The target is a DnaJ domain-containing protein from Chloroflexota.

Target sequence: MFTDYYAILEVPSNATLAEIKRSYRRLARQYHPDLNPATPNASNVERIKLLNEAYKVLNNPAKRASYDAQYMEERRRLAAQEARQRQLAAQQEARRREREMSWGAGIIGFVKELKKGLQDE

Starting nanobody, numbered sequentially along its chain: QVQLQESGGGLVQAGGSLRLSCAASGSFVLILIMGWYRQAPGKQRELVAHSFLSGSTNYADSVKGRFTISRDNAKNTVYLQMNSLKPEDTAVYYCNAEVARAGRRGQDYWGQGTQVTVSS

Co-folded model of the target and the binder:
Amino acid sequence: MFTDYYAILEVPSNATLAEIKRSYRRLARQYHPDLNPATPNASNVERIKLLNEAYKVLNNPAKRASYDAQYMEERRRLAAQEARQRQLAAQQEARRREREMSWGAGIIGFVKELKKGLQDE
Amino acid sequence: QVQLQESGGGLVQAGGSLRLSCAASGSFVLILIMGWYRQAPGKQRELVAHSFLSGSTNYADSVKGRFTISRDNAKNTVYLQMNSLKPEDTAVYYCNAEVARAGRRGQDYWGQGTQVTVSS
């Protein structure tokens, strides 16, 4: 499973090291039990683990370079997947509109013939 | 932004089972936590289960051993398998997602809710 560390740290993928450090510190304060020591919850614990994992990679130039190669490949994969889904949805909508136009024309013709029949009575 | 679509609620007899689904849609978001909450009439909304991105899960004590949360990260979908249902499980069940985005602050999203009614 690919994990988007830039999303976890709430920074853009071209973020500087200073921006990464600043965001990490802000988020760590937000979720760290030192600020809310009475009742830490499981959600905050999981969030801190993800923050530390992301920071460990992105704060290290060699690890970040390797991660960025994987990140760019995953972004290309998701973009291709999204484009395919749009194409399939557009095809389905076009077929639905074609059926509705055909049905609408048939209904109009049926109503016209019904009115003609009633007038002959 | 992110839309949550719930399904699978309904009426079931005590001892029965239901499976709830919640699908999340949205581009270029990371869903950190998906989960289920419930609210019975006249009561506060309470946590039922969380599924974390790590694969860890967390359950309310009242549902442990009976309910199972699972997550399909490829589909951004969470499921709640509810077995051995009791009348006290009757509530509106809400899907919740905590999301993260590159360059933006994280946000919580909620579904519209789905009714689960357990008859005795």
């Amino acid at each position: 499973m690919f994990t988007d560390y830039y999303a976890i740290l709430e920074v853009p993928s071209n973020a500087t090291l200073a921006e990464i450090k600043r965001s990490y510190r802000r988020l760590a304060r937000q979720y760290h039990p030192d600020l809310n020591p009475a009742t830490p919850n499981a959600s905050n614990v999981e969030r801190i683990k993800l923050l530390n994992e992301a920071y460990k990679v992105l704060n290290n130039p060699a690890k970040r370079a390797s991660y960025d190669a994987q990140y760019m490949e995953e972004r290309r994969r998701l973009a291709a997947q999204e484009a395919r889904q749009r194409q399939l949805a557009a095809q389905q909508e076009a077929r639905r509109r074609e059926r509705e136009m055909s049905w609408g024309a048939g209904i109009i013709g049926f109503v016209k013939e019904l009115k003609k029949g009633l007038q002959d009575e | 932004q992110v839309q949550l679509q719930e399904s699978g609620g309904g009426l079931v007899q005590a001892g029965g089972s239901l499976r709830l689904s919640c699908a999340a849609s949205g581009s270029f978001v990371l869903i950190l936590i998906m989960g289920w909450y419930r609210q019975a009439p006249g009561k506060q909304r309470e946590l039922v289960a969380h599924s974390f991105l790590s694969g860890s899960t967390n359950y309310a004590d009242s549902v442990k051993g009976r309910f199972t949360i699972s997550r399909d990260n490829a589909k951004n979908t969470v499921y709640l398998q509810m077995n051995s249902l009791k009348p006290e499980d009757t509530a509106v069940y809400y899907c919740n997602a905590e999301v993260a985005r590159a360059g933006r602050r994280g946000q919580d999203y909620w579904g519209q809710g789905t009714q689960v009614t357990v008859s005795s």

All structures and binding changes here are computed predictions, and none is measured.

Does S54Q+G103R make the nanobody a weaker binder? Yes, it is predicted to be weaker, and the start remains the working design. Originally, binder S54 in CDR2 hydrogen-bonds to target E46, and the backbone of binder G103 in CDR3 pairs with that of target V11. The candidate has no reliable placement, and either larger side chain could be responsible.

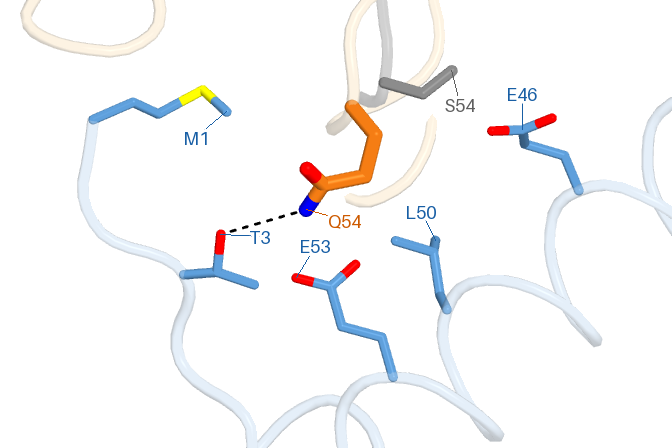
S54Q near target E46 and L50, with the old side chain gray, the new one orange and target residues blue. These views use one predicted model apiece and draw its polar contacts as dashes; the description keeps to bonds found in a majority of the models.

Is the effect of R104Q on affinity positive, negative or null? Negative, as modelled, so it is set aside. Binder R104 in CDR3 only grazes target E10, yet with glutamine the docking becomes uncertain. Lost charge attraction is possible, but so faint a contact explains little.

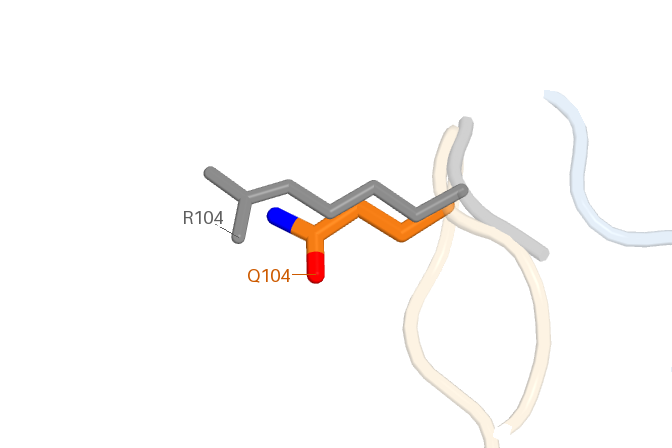
R104Q, with no target residue close enough to draw.

Does binding get worse or better with V29I+R104Q? Better, by prediction, and this becomes the working design. Binder position 29 in CDR1 has no stable target contact before or after, Q104 still grazes target E10, and binder L30 loses its packing against target D4. Since R104Q alone fares worse, V29I appears to make the difference, perhaps by shaping its loop; the contacts do not show how.

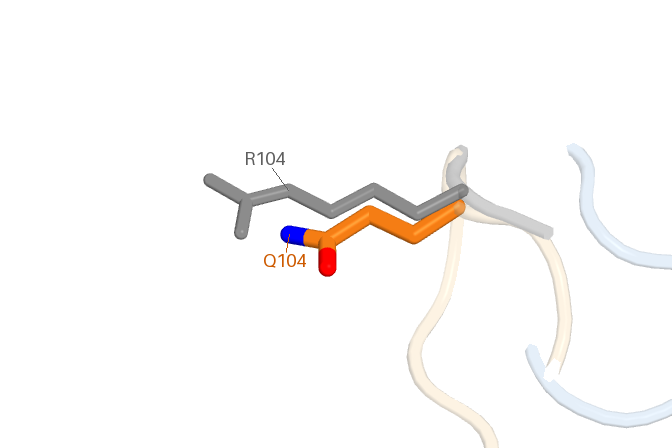
R104Q in this candidate, with no target residue near enough to show.

Judge R105S: does binding drop? Yes, predicted binding drops sharply. Binder R105 in CDR3 rests against target E10, though it also lies near the like charge of target R26. Serine leaves no dependable pose, suggesting that arginine's reach and charge beside E10 outweigh any repulsion.

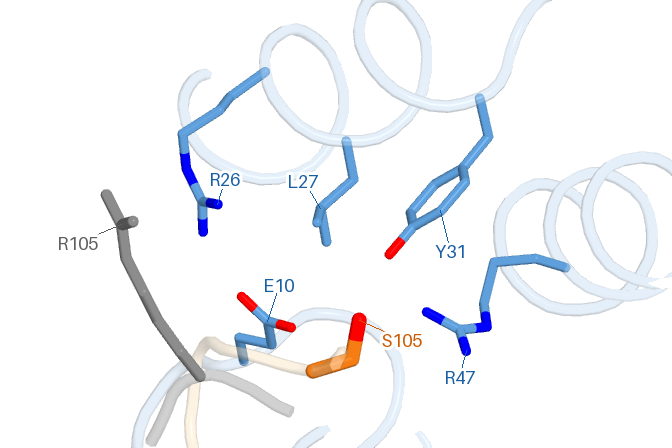
R105S overlaid on the earlier pose, near target E10 and R26.

Is Q104M+G106D worth pursuing? No, it is expected to bind far worse. In the working design, binder Q104 brushes target E10 and the backbone of binder G106 hydrogen-bonds to it. The candidate cannot be placed with confidence. Aspartate beside that glutamate may be repelled, but methionine's share is unknown.

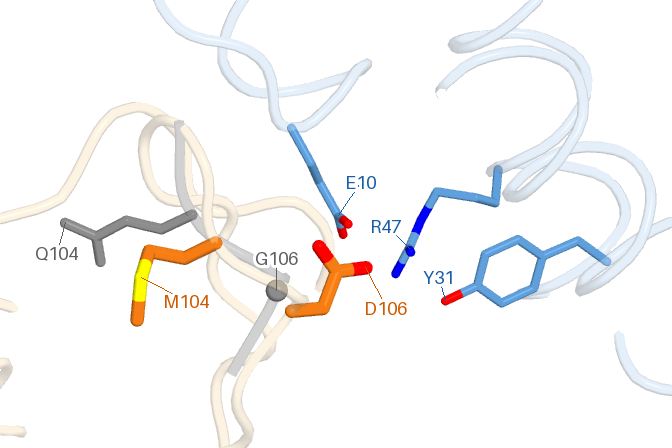
Q104M+G106D overlaid on the earlier pose, near target E10, Y31 and R47.

Would you expect I33T+S54T to weaken binding? It does in the prediction, and the pair is dropped. Binder I33 in CDR1 lies against target S43, while binder S54 bonds to target E46. Threonine keeps the hydroxyl at 54 and adds one at 33, but no convincing complex emerges to show which substitution matters.

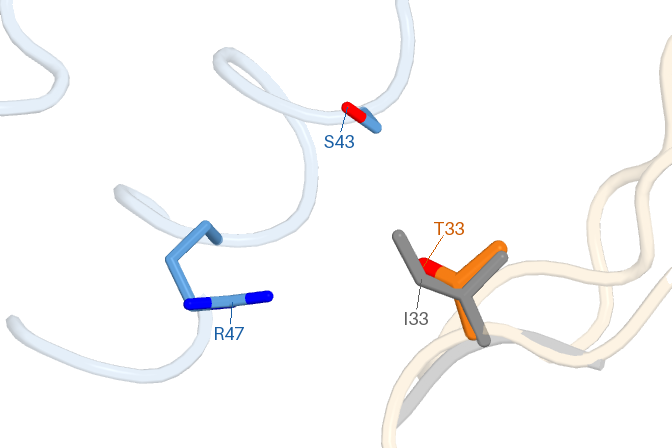
I33T overlaid on the earlier pose, beside target S43 and R47.

Is the effect of A100I positive, negative or null? Strongly negative for computed affinity. Binder A100 in CDR3 sits against A7 on a target helix, and with isoleucine the pose is no longer trustworthy. Two methyl groups meeting closely may leave little room for a branched side chain.

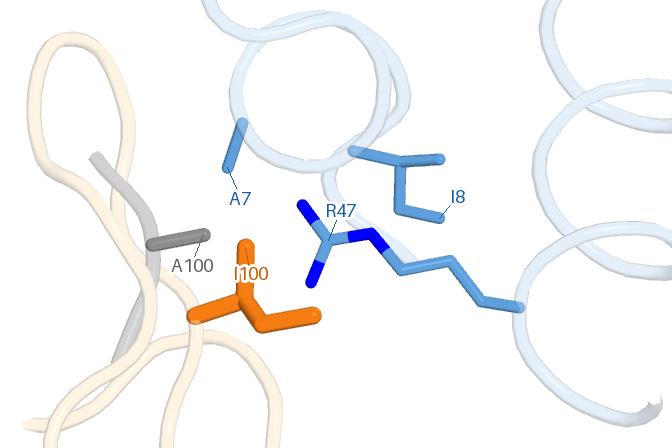
A100I near target A7, I8 and R47.

Can you tell whether G26A+G103A binds worse or better? Much worse, the prediction says. Binder G26 in CDR1 has no lasting target contact, whereas binder G103 makes the backbone bond to target V11. No clear docking survives. Glycine allows backbone angles that alanine resists, and both candidates replacing G103 fare worse, though neither changes it alone.

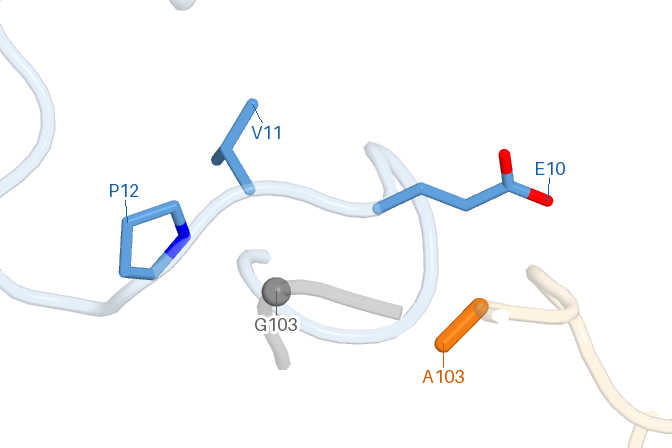
G103A overlaid on the earlier pose, beside target E10, V11 and P12.

Judge I33S: does binding drop? No, predicted binding climbs, and the substitution joins the working design. Binder I33 packs against target S43, while serine makes no persistent target contact, so no new interaction explains the gain. Shedding a branched side chain beside this polar patch may let neighbors settle, which would also fit the poorer result of the pair containing I33T.

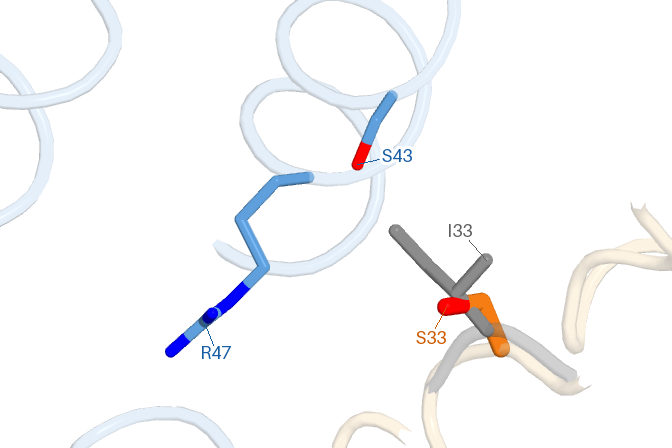
I33S beside target S43 and R47.

Is S56K worth pursuing? Not for binding, which is predicted to stay about the same, so serine remains. Binder S56 in CDR2 hydrogen-bonds to target E46; lysine lies against that residue instead. The opposite charges form no salt bridge, and the exchange of contacts seems roughly even.

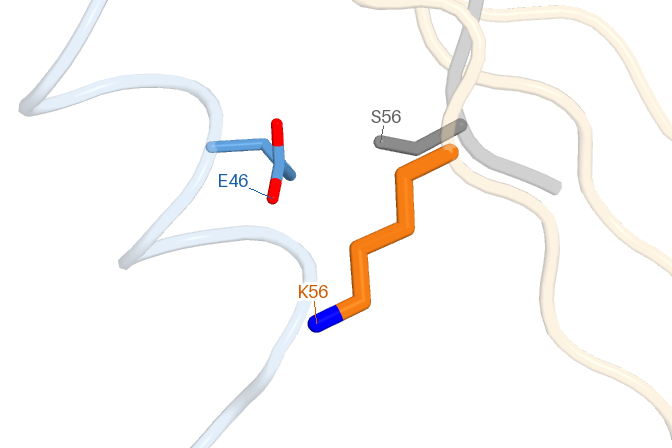
S56K beside target E46.

Might G106A make this a weaker binder? Stronger, in fact, as computed, and it is carried forward. Binder position 106 keeps its backbone hydrogen bond to target E10. With that contact unchanged, one plausible explanation is that a small, uncharged methyl group steadies CDR3 without crowding it.

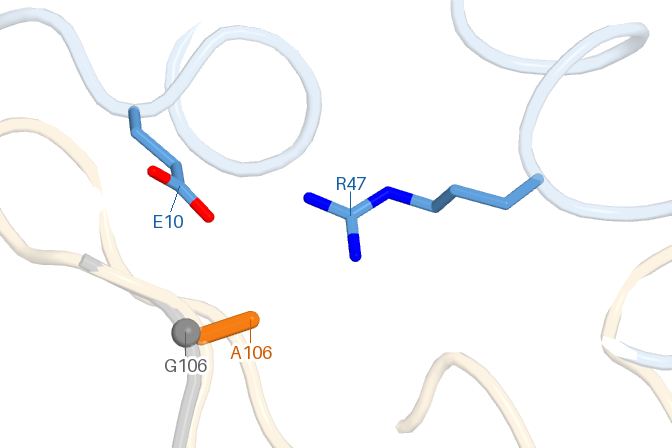
G106A near target E10 and R47.

Is the effect of L32F+L53R positive, negative or null? The modelled effect is heavily negative. Binder L32 in CDR1 leans on target R47, and binder L53 in CDR2 nestles against target M1 and L50. The candidate finds no credible pose. Arginine would put charge on a greasy patch and phenylalanine would add bulk, so either could interfere.

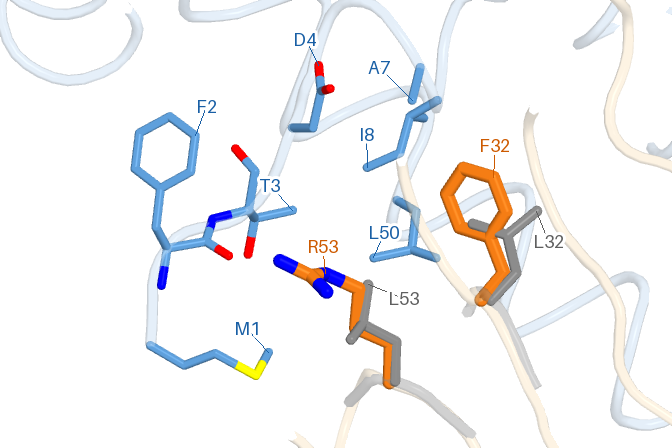
L32F+L53R overlaid on the earlier pose, near target M1, I8 and L50.

Does binding get worse or better with L30T+S54T? It is predicted to get better, and both substitutions enter the working design. In CDR1, binder L30 packs against target A7 and I8, whereas T30 only skims target D4 and A7. Binder T54 preserves the hydrogen bond to target E46 and adds packing against target K49 and L50. Its extra methyl is an appealing explanation, but S54T is never tested alone and fares worse when paired with I33T.

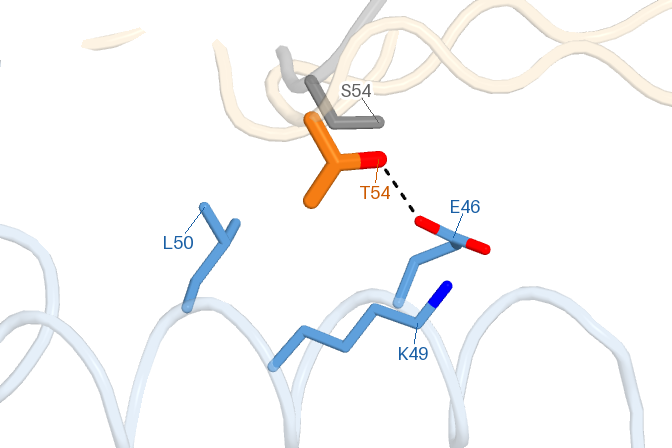
S54T beside target E46, K49 and L50.

Judge A100I+A106E: does binding drop? Yes, steeply in the prediction. Binder I100 still meets target A7, and binder E106 trades the backbone bond to target E10 for a salt bridge with target R47. Meanwhile, three other CDR3 contacts vanish: binder E98's salt bridge to target R47, binder A102's packing on target Y6, and binder G103's bond to target V11. The new bridge seems to come at the expense of the loop's fit, although A100I is already very damaging alone.

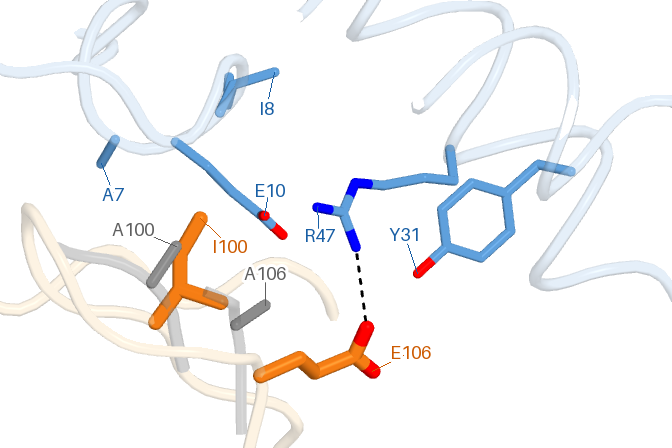
A100I+A106E near target A7, E10 and R47.

Is A100F worth pursuing? No, its expected binding is far weaker. Phenylalanine keeps the binder's contact with target A7 and also reaches target E10. Touching more residues does not help here: as with isoleucine, the bulk probably disturbs how CDR3 sits.

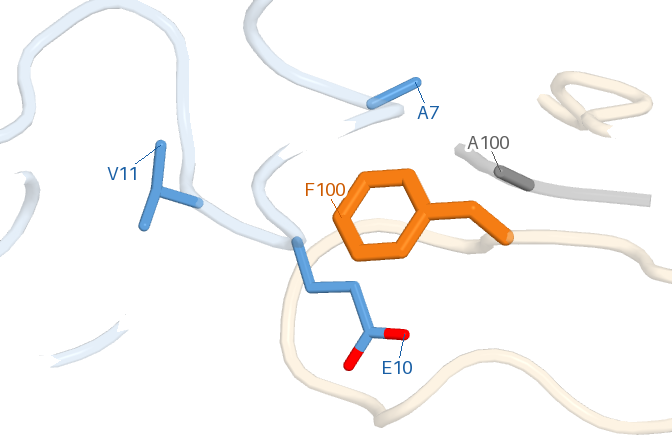
A100F beside target A7, E10 and V11.

Would T30Y+L53I make for a weaker binder? Yes, by computation, so neither is kept. Where binder T30 skims target D4 and A7, tyrosine presses against target T3, D4, A7 and I8. Binder I53 retains leucine's contacts with target M1 and L50. The ring may crowd the site or isoleucine may fit less well; the contacts do not settle it.

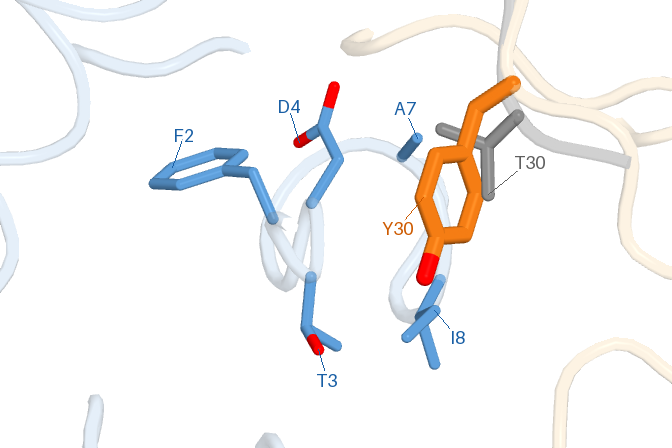
T30Y near target T3, D4, A7 and I8.

Is the effect of A100M+R101I positive, negative or null? Negative by a wide predicted margin, leaving the working design unchanged. Binder M100 extends the contact from target A7 to I8, while binder position 101 in CDR3 only brushes target A7 as either residue. Losing arginine could contribute, but the result fits every other enlargement of A100.

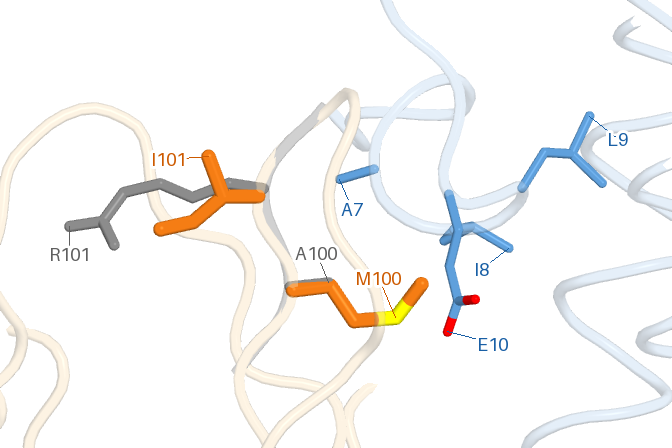
A100M+R101I near target A7, I8 and E10.

The best design overall carries V29I+L30T+I33S+S54T+R104Q+G106A. It has a confidently modelled interface and is predicted to bind far better than the start.

Final sequence: QVQLQESGGGLVQAGGSLRLSCAASGSFITILSMGWYRQAPGKQRELVAHSFLTGSTNYADSVKGRFTISRDNAKNTVYLQMNSLKPEDTAVYYCNAEVARAGQRAQDYWGQGTQVTVSS

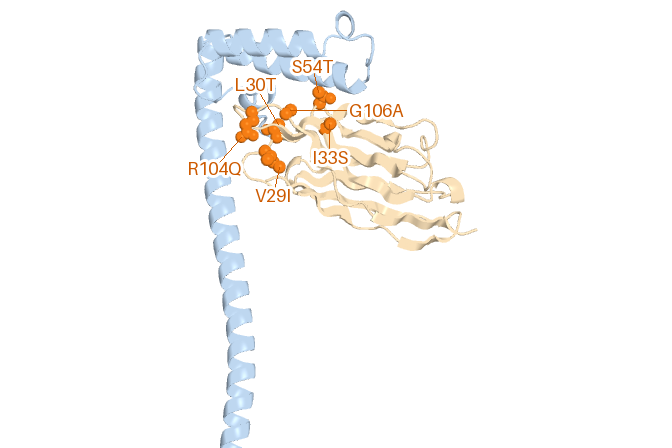
The final complex, with the target pale blue, the binder pale orange and the changed side chains as orange spheres.

Against this target, the predictions favor a compact CDR3 along target Y6, A7 and E10 to V11. Keep alanine at binder position 100 for a close fit, and the long, positive R105 against target E10. Binder G103 and A106 supply backbone hydrogen bonds, with alanine preferred to glycine at 106. Binder A102 against target Y6 and binder E98 paired with target R47 also support this loop, though neither is varied.

In CDR2, the favored design offers target E46 hydroxyls from binder T54 and S56, although lysine serves about equally at 56. It places hydrophobic binder L53 against target M1 and L50, and binder F52 over target A42, S43 and E46. In CDR1, binder S27 bonds to target E82, binder F28 packs on target R75 and L78, and binder L32 rests on target R47. Small polar residues at binder positions 30 and 33 complete the design, along with isoleucine at 29.

The predictions argue most clearly against enlarging binder A100 or shortening R105 to serine. On the weaker evidence of paired substitutions, they also disfavor replacing G103, acids at 106, arginine at 53, and aromatic rings at 30 or 32. Extra contacts alone do not ensure better predicted binding.